Student: How can a nanobody grip a site that mixes exposed hydrocarbon with polar groups already well served by water? The target is a DUF1311 domain-containing protein from Sphingomonas.

Target sequence: MMRQKLALIFCGSMLLHSPTLAQAVPEGMQKEASGASDICGVVGQNALAIREKLRADPTIDEEPSGSSRFETYFSKVETIQWTVTTKADAAYPAVTCVHLFESGGGTDMNRQMRCDASQNACDSLFLEFQAHDEQIKRQLRGG

Starting nanobody: QVQLQESGGGLVQPGGSLRLSCAASGTIFGSLLMGWYRQAPGKERELVASIIMRVVTIYAESVEGRFTISRDNVKNTLYLQMNSLKPEDTAMYYCRDDFTESWGQGTQVTVSS

Structure prediction before any mutation:
């Protein structure tokens, strides 16, 4: 029995469930599987392989991203969003995910990214999403 | 270009209710973070409510229990249901999409007897 709490966050009600976080998720699978990446539970040898798995998974829906740079996918069963770059983005191909889960009396978030573009493009993409994540974290803390 | 258009403001008596709508057109994101802000005359714009990934809602202390943020992804519309309105809620209300950093033009809410 994995300690995996159902990390679904129930909005609207006080989620008093703040049991110990199942910890910093080990990205160890990425480190042990040379070349493969685990992006919020979707494992593939590269970003495009992960994209194909997202599109094939019946528990995951694509939603309009509003951007020519990105495709967006949403889990029906967990609070996870995947963002996949298109050819319109300098960091193509790449996939990133964000997972919201209960931790320590509140809601926490984790982001993972696999980027197969140039280092400079990948770094720029990472910083762009990091800035958005900081805004979300501030609001989760009462900002 | 994302265009956000607020509507639903107006004049209402204390204790009344209003429902604000924010219709999005053009480019819109899968909505990691959207929110309602307000600005009263002479004050800084402040966060009223936000919704993260369609499910996690956050409210300013002054409105908690009285206001409800929600989103209709089919209509691409963000809502703010405002109940038990007080004169202190008088302000221009703005919606915002954090990813595109877009703001609407605002809709005035006035709570006065």
């Amino acid at each position: 029995m994995m300690r995996q709490k159902l990390a679904l966050i129930f909005c609207g009600s006080m989620l008093l469930h703040s049991p110990t976080l199942a910890q910093a998720v080990p990205e160890g699978m990425q480190k042990e599987a040379s070349g493969a990446s685990d992006i919020c539970g979707v494992v593939g040898q590269n970003a495009l392989a992960i994209r194909e798995k997202l599109r094939a998974d019946p528990t995951i829906d694509e939603e309009p991203s509003g951007s020519s740079r990105f495709e967006t996918y949403f889990s029906k069963v967990e609070t996870i969003q995947w963002t996949v770059t298109t050819k319109a983005d300098a960091a193509y191909p790449a996939v990133t995910c964000v997972h919201l889960f209960e931790s320590g009396g509140g809601t926490d978030m984790n982001r993972q990214m696999r980027c197969d573009a140039s280092q400079n493009a990948c770094d720029s993409l990472f910083l762009e999403f990091q800035a958005h994540d900081e805004q979300i974290k501030r609001q989760l803390r009462g900002g | 270009q994302v265009q956000l258009q607020e509507s639903g403001g107006g004049l209402v008596q204390p204790g009344g209710s209003l429902r604000l709508s924010c219709a999005a057109s053009g480019t819109i994101f899968g909505s990691l973070l959207m929110g309602w802000y307000r600005q009263a005359p002479g004050k800084e714009r402040e966060l009223v409510a936000s919704i993260i990934m369609r499910v996690v809602t956050i409210y300013a202390e002054s409105v908690e229990g009285r206001f409800t943020i929600s989103r209709d992804n089919v209509k691409n519309t963000l809502y703010l249901q405002m109940n038990s309105l007080k004169p202190e809620d008088t302000a221009m209300y703005y919606c915002r999409d954090d990813f595109t950093e877009s703001w609407g033009q605002g809709t005035q809410v006035t709570v006065s007897s």

Tutor: It has to cover the greasy surfaces of helices and strands while giving any polar group it buries a partner. Every structure here is computed, as is every verdict on whether a substitution helps, harms or preserves binding; nothing is measured. Numbering runs sequentially along each chain, without an antibody scheme.

Student: Each step alters the incumbent, the best design so far. What about lysine in place of Ile58, in CDR2, which lies against the target's Gln139 and Leu140?

Tutor: Predicted affinity holds about level, so the starting design stays. The pose shifts, and lysine rests on Leu140 and hydrogen-bonds to its backbone. Its long hydrocarbon stem probably stands in for isoleucine.

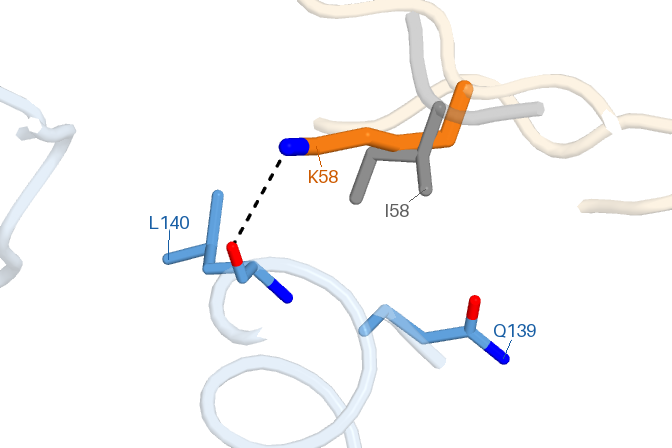
Lysine in place of Ile58 beside Gln139 and Leu140, with the old side chain gray, the new one orange and target residues blue. In every panel, a dashed line is a polar contact in that particular model; the text goes by what most predictions agree on, which may be fewer bonds.

Student: And leucine in place of Ile52, also in CDR2, which contacts the target's Ile136 and Leu140?

Tutor: There is no real change in predicted affinity, and Ile52 remains. Leucine keeps those contacts and reaches the target's Leu100, so this hydrophobic patch seems to accept either isomer.

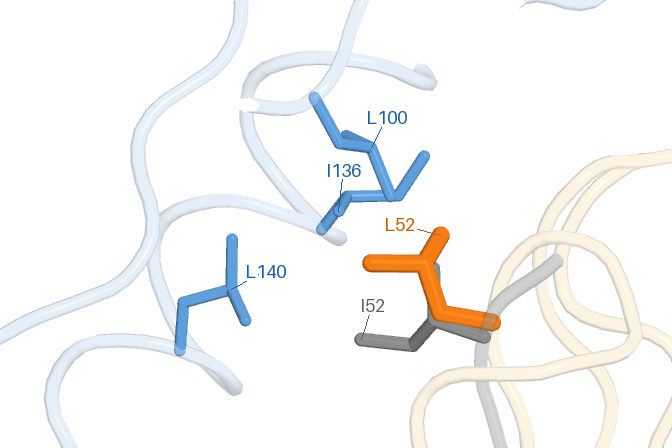
Leucine in place of Ile52, with target Leu100, Ile136 and Leu140.

Student: In CDR1, Phe29 makes a backbone hydrogen bond with the target's Ser65. What does isoleucine in place of Phe29 do?

Tutor: It leaves predicted affinity much the same, and is not adopted. Isoleucine only grazes the target's Pro64, but the ring apparently contributes little in this pose.

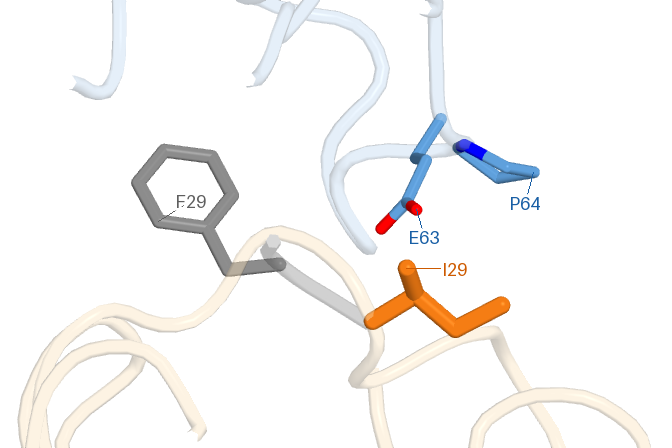
Isoleucine in place of Phe29 near target Glu63 and Pro64, with the old binder laid onto the new pose.

Student: Ser50 in CDR2 hydrogen-bonds to the target's Gln139. What follows from phenylalanine in place of Ser50?

Tutor: Predicted affinity falls, so serine stays. The ring leans on Gln139 and the pose shifts. Bulk that cannot hydrogen-bond is probably a poor partner for that amide.

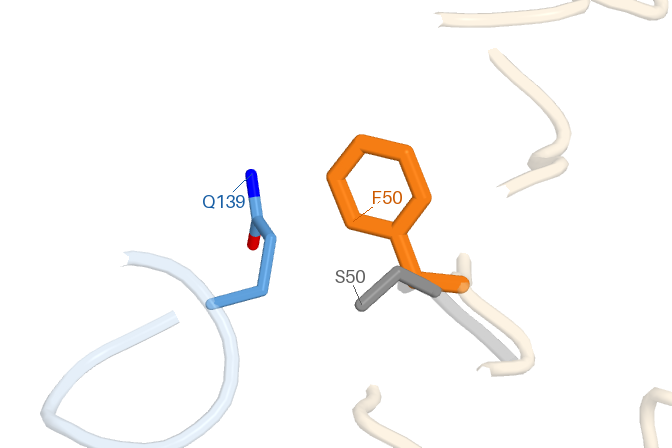
Phenylalanine in place of Ser50, with target Gln139.

Student: What about tryptophan in place of Ile52, on the target's Ile136 and Leu140?

Tutor: Predicted affinity falls sharply, and the incumbent stands. The complex cannot be modelled with confidence, so contacts offer no explanation. Since leucine fits, the indole may simply be too large.

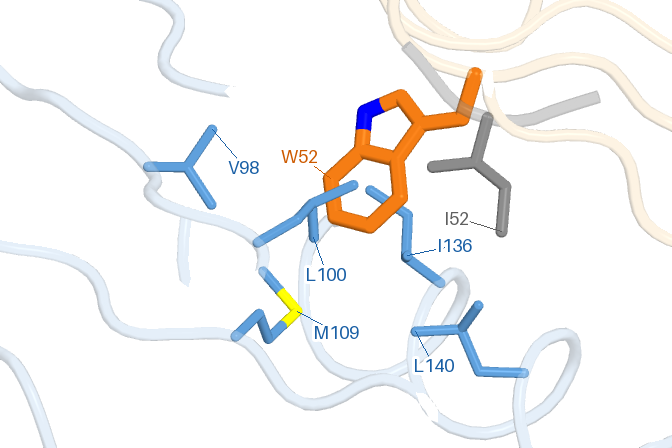
Tryptophan in place of Ile52, with target Val98, Leu100, Met109, Ile136 and Leu140.

Student: Thr27 in CDR1 touches Gly66 in a target loop. How does aspartate in place of Thr27 fare?

Tutor: Predicted affinity rises, making this the incumbent. Aspartate lies along the target's Ser67 and hydrogen-bonds to the backbone of Ser68, while the binder's Phe29 now meets the target's Thr83 and Phe129. The carboxylate plausibly anchors CDR1 and helps seat that ring.

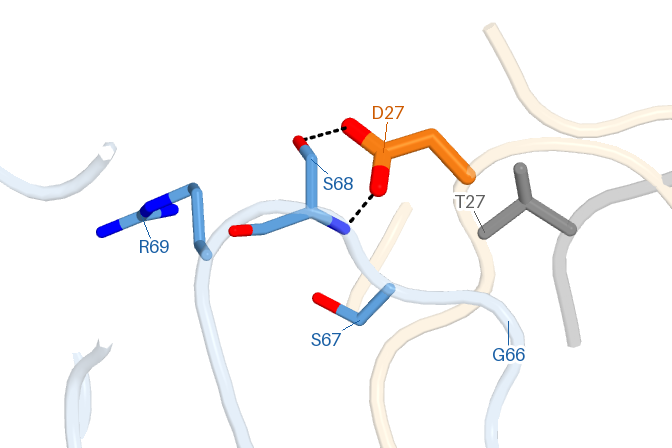
Aspartate in place of Thr27, with target Gly66, Ser67, Ser68 and Arg69.

Student: Phe99 in CDR3 now sits against the target's Phe70, Glu128, Phe129 and His132. And with tryptophan in place of Phe99?

Tutor: Again predicted affinity rises, and tryptophan joins Asp27 in the incumbent. Its neighbors are unchanged, so the broader ring probably covers this largely aromatic patch more fully.

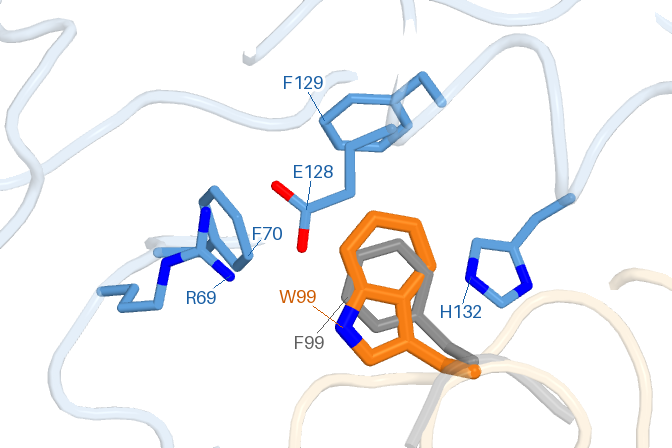
Tryptophan in place of Phe99, with target Arg69, Phe70, Glu128, Phe129 and His132.

Student: What of serine in place of Phe29, whose ring now contacts the target's Phe70, Thr83 and Phe129?

Tutor: Predicted affinity falls, and Phe29 is retained. Serine hydrogen-bonds to the backbone of the target's Pro64, but the ring's packing is gone, as are the bonds from the binder's Asp27 to Ser68. The ring seems to matter once it is seated, which it was not in the isoleucine step.

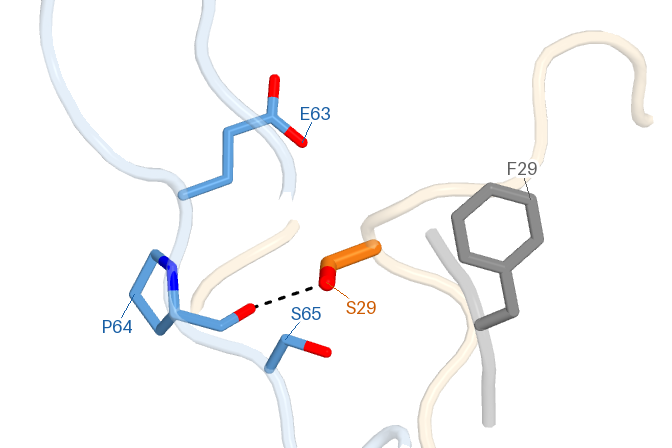
Serine in place of Phe29 near target Glu63, Pro64 and Ser65, with the old binder laid onto the new pose.

Student: Asp27 touches the target's Ser67 and bonds to both backbone and side chain of Ser68. What happens with asparagine in place of Asp27?

Tutor: Predicted affinity falls, so aspartate stays. Asparagine still touches Ser67 but loses the bonds to Ser68. The shapes are similar, which suggests that the charged carboxylate is the better acceptor for this loop.

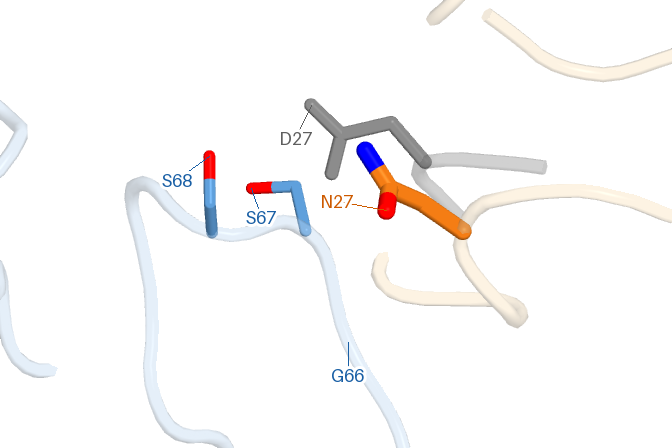
Asparagine in place of Asp27, with target Gly66, Ser67 and Ser68.

Student: Leu33 in CDR1 rests on Ile136 and Gln139 of a target helix. How about phenylalanine in place of Leu33?

Tutor: The substitution is dropped, because predicted affinity falls. The ring keeps those partners, but the binder's Ile28 loses its backbone bond to Gly66, and its Trp99 leaves Phe70. The extra bulk may nudge both loops out of position.

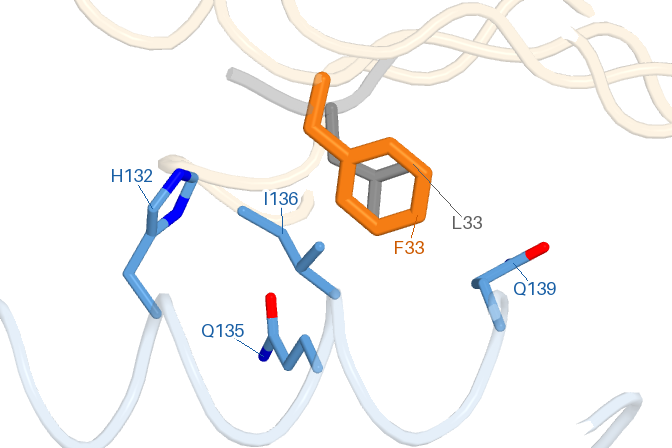
Phenylalanine in place of Leu33, with target His132, Gln135, Ile136 and Gln139.

Student: And isoleucine in place of Leu33, against the same helix?

Tutor: Predicted affinity falls here too, leaving leucine in the incumbent. Isoleucine adds the target's Gln135 to its contacts, yet the binder's Ile28 loses its backbone bonds to Gly66 and Ser67. Size is unchanged, so leucine's particular shape appears to count.

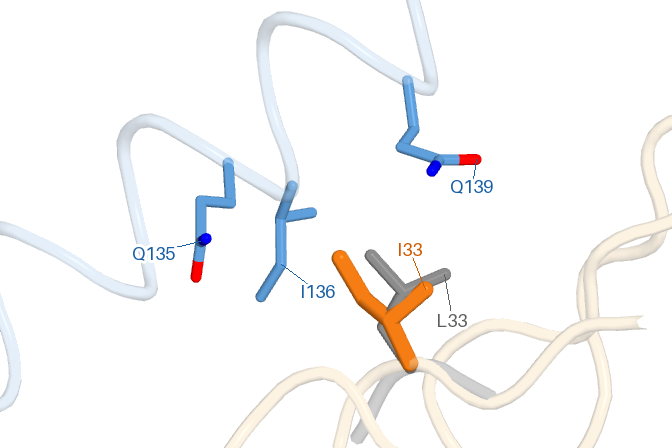
Isoleucine in place of Leu33 near target Gln135, Ile136 and Gln139, with the old binder laid onto the new pose.

Student: Met53 in CDR2 lies on the target's Thr79, Ile80, Gln81 and Leu100. What comes of leucine in place of Met53?

Tutor: Predicted affinity rises, and Leu53 is carried forward. It trades Ile80 for Val98, while the binder's Ser31 gains a hydrogen bond to Gln81 and its Phe29 reaches Ser65 and Thr72. A compact, branched side chain may fit these strands more snugly.

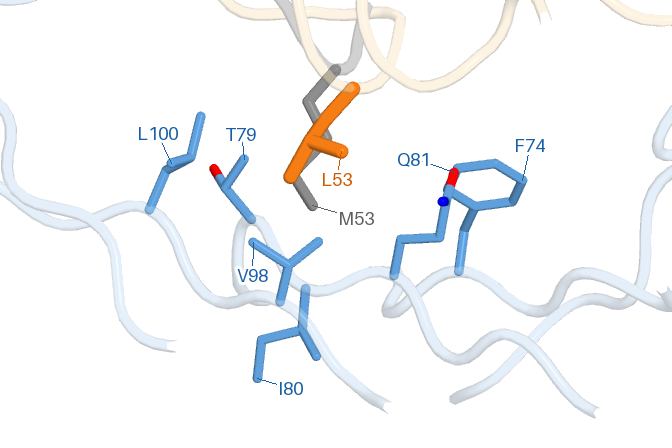
Leucine in place of Met53, with target Phe74, Thr79, Ile80, Gln81, Val98 and Leu100.

Student: What about serine in place of Asp27, which lies along the target's Ser67 and bonds to Ser68?

Tutor: Predicted affinity falls steeply, so Asp27 remains. Serine merely brushes Gly66 and Ser67, and the binder's Ile28 loses its backbone bond to Ser67. Short and neutral, serine probably cannot secure this loop.

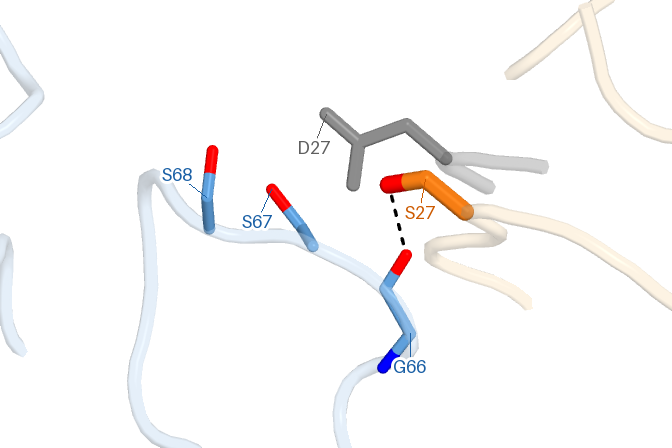
Serine in place of Asp27, with target Gly66, Ser67 and Ser68.

Student: Ile58 now covers the target's Gln139, Leu140 and Gly143. And serine in place of Ile58?

Tutor: There is a large fall in predicted affinity, and isoleucine stays. The pose shifts, with serine touching the target's Met2 instead. Given that lysine was tolerated, the position likely needs enough hydrocarbon to cover Leu140.

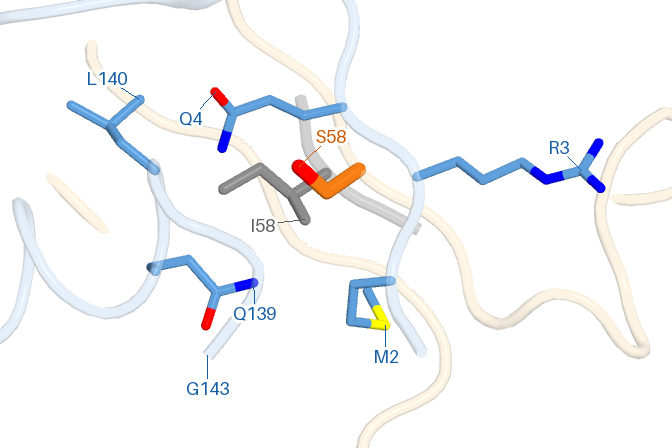
Serine in place of Ile58, with target Met2, Arg3, Gln4, Gln139, Leu140 and Gly143.

Student: Arg54 in CDR2 forms a salt bridge with the target's Glu63 and leans on Phe74. What does histidine in place of Arg54 do?

Tutor: Predicted affinity barely moves, and the incumbent keeps arginine. Histidine retains Phe74 without the salt bridge, so that charge pair may be worth little.

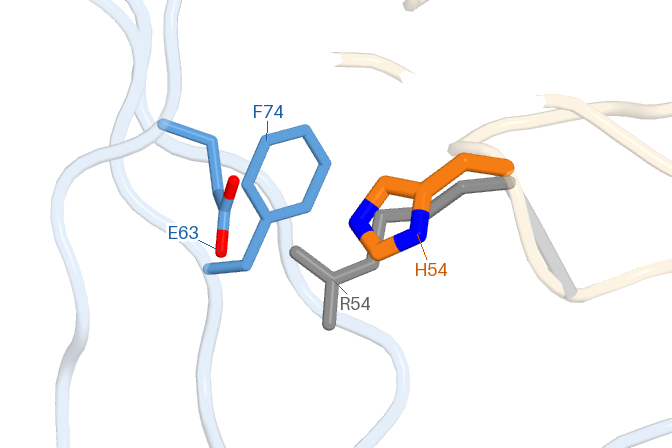
Histidine in place of Arg54, with target Glu63 and Phe74.

Student: Trp99 contacts the target's Phe70, Glu128, Phe129 and His132, with a backbone bond to that histidine. How does tyrosine in place of Trp99 compare?

Tutor: Predicted affinity falls, and tryptophan is kept. Tyrosine preserves those contacts and even hydrogen-bonds to Glu128. As with phenylalanine, the smaller ring probably covers less, and the added bond does not compensate.

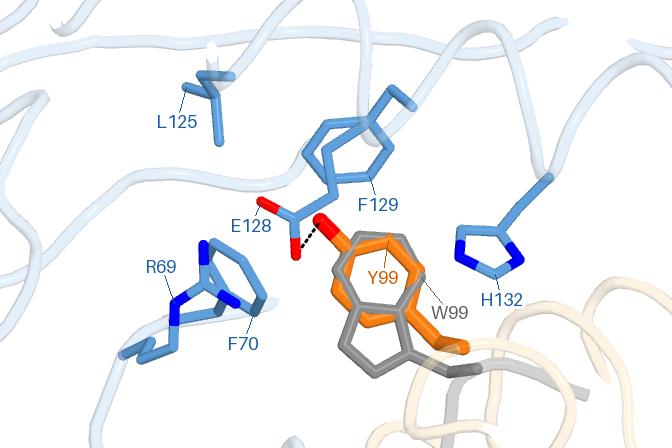
Tyrosine in place of Trp99, with target Arg69, Phe70, Leu125, Glu128, Phe129 and His132.

Student: What about methionine in place of Ser50, the hydrogen-bond partner of the target's Gln139?

Tutor: Predicted affinity falls a long way, so Ser50 stays. Methionine touches Gln139 without bonding to it, and the binder's Tyr37 and Leu33 lose their hold on that glutamine too. Like phenylalanine, it seems to crowd a spot suited to a small hydroxyl.

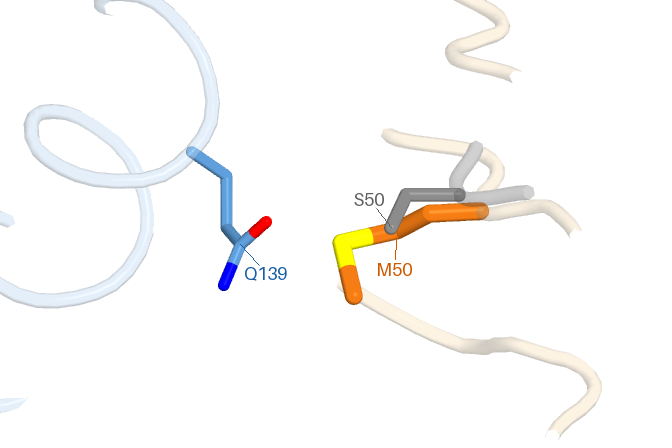
Methionine in place of Ser50, with target Gln139.

Student: Ile28 in CDR1 pairs its backbone with the target's Gly66 and Ser67. And phenylalanine in place of Ile28?

Tutor: Predicted affinity is essentially unchanged, and Ile28 remains. The backbone bonds persist and the ring touches Gly66, suggesting that the main chain does the work here.

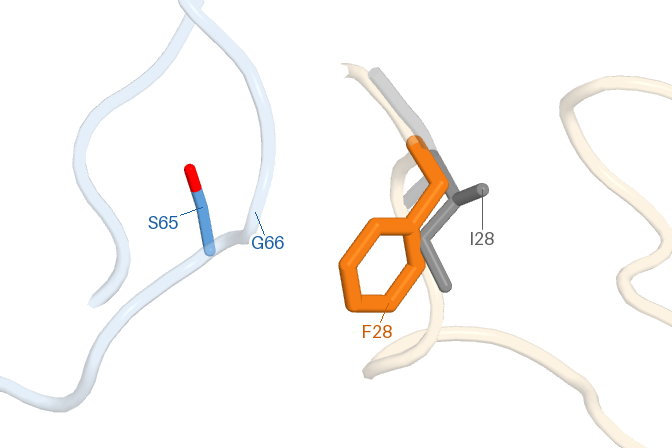
Phenylalanine in place of Ile28, with target Ser65 and Gly66.

Student: Which design comes out best overall?

Tutor: The one with aspartate in place of Thr27, leucine in place of Met53 and tryptophan in place of Phe99. Its predicted affinity is far above that of the start, and its interface is modelled with confidence.

Final nanobody: QVQLQESGGGLVQPGGSLRLSCAASGDIFGSLLMGWYRQAPGKERELVASIILRVVTIYAESVEGRFTISRDNVKNTLYLQMNSLKPEDTAMYYCRDDWTESWGQGTQVTVSS

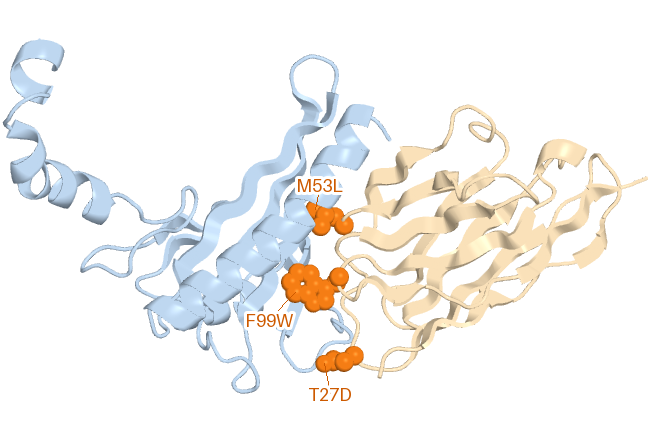
The whole final complex, with the target pale blue, the binder pale orange and side chains that differ from the start as orange spheres.

Student: So what does this target want from a binder?

Tutor: The predictions favor polar anchors alongside well-fitted hydrophobic side chains. The anchors are a carboxylate at binder position 27 for the target's Ser68, backbone pairing at 28, and a small hydroxyl at 50 for Gln139. For the target's aromatic patch around Phe70 and Phe129, they favor tryptophan at 99 and, with Asp27 present, phenylalanine at 29. Leucine suits 33 on the helix and 53 on the strands, isoleucine or leucine suits 52, and 58 needs enough hydrocarbon to cover Leu140. Position 54 and the side chain at 28 look more forgiving.

They disfavor bulk at 50, tryptophan at 52, reshaping Leu33, neutralizing Asp27, and shrinking 29, 58 or 99. A new hydrogen bond is not expected to repay the loss of good packing.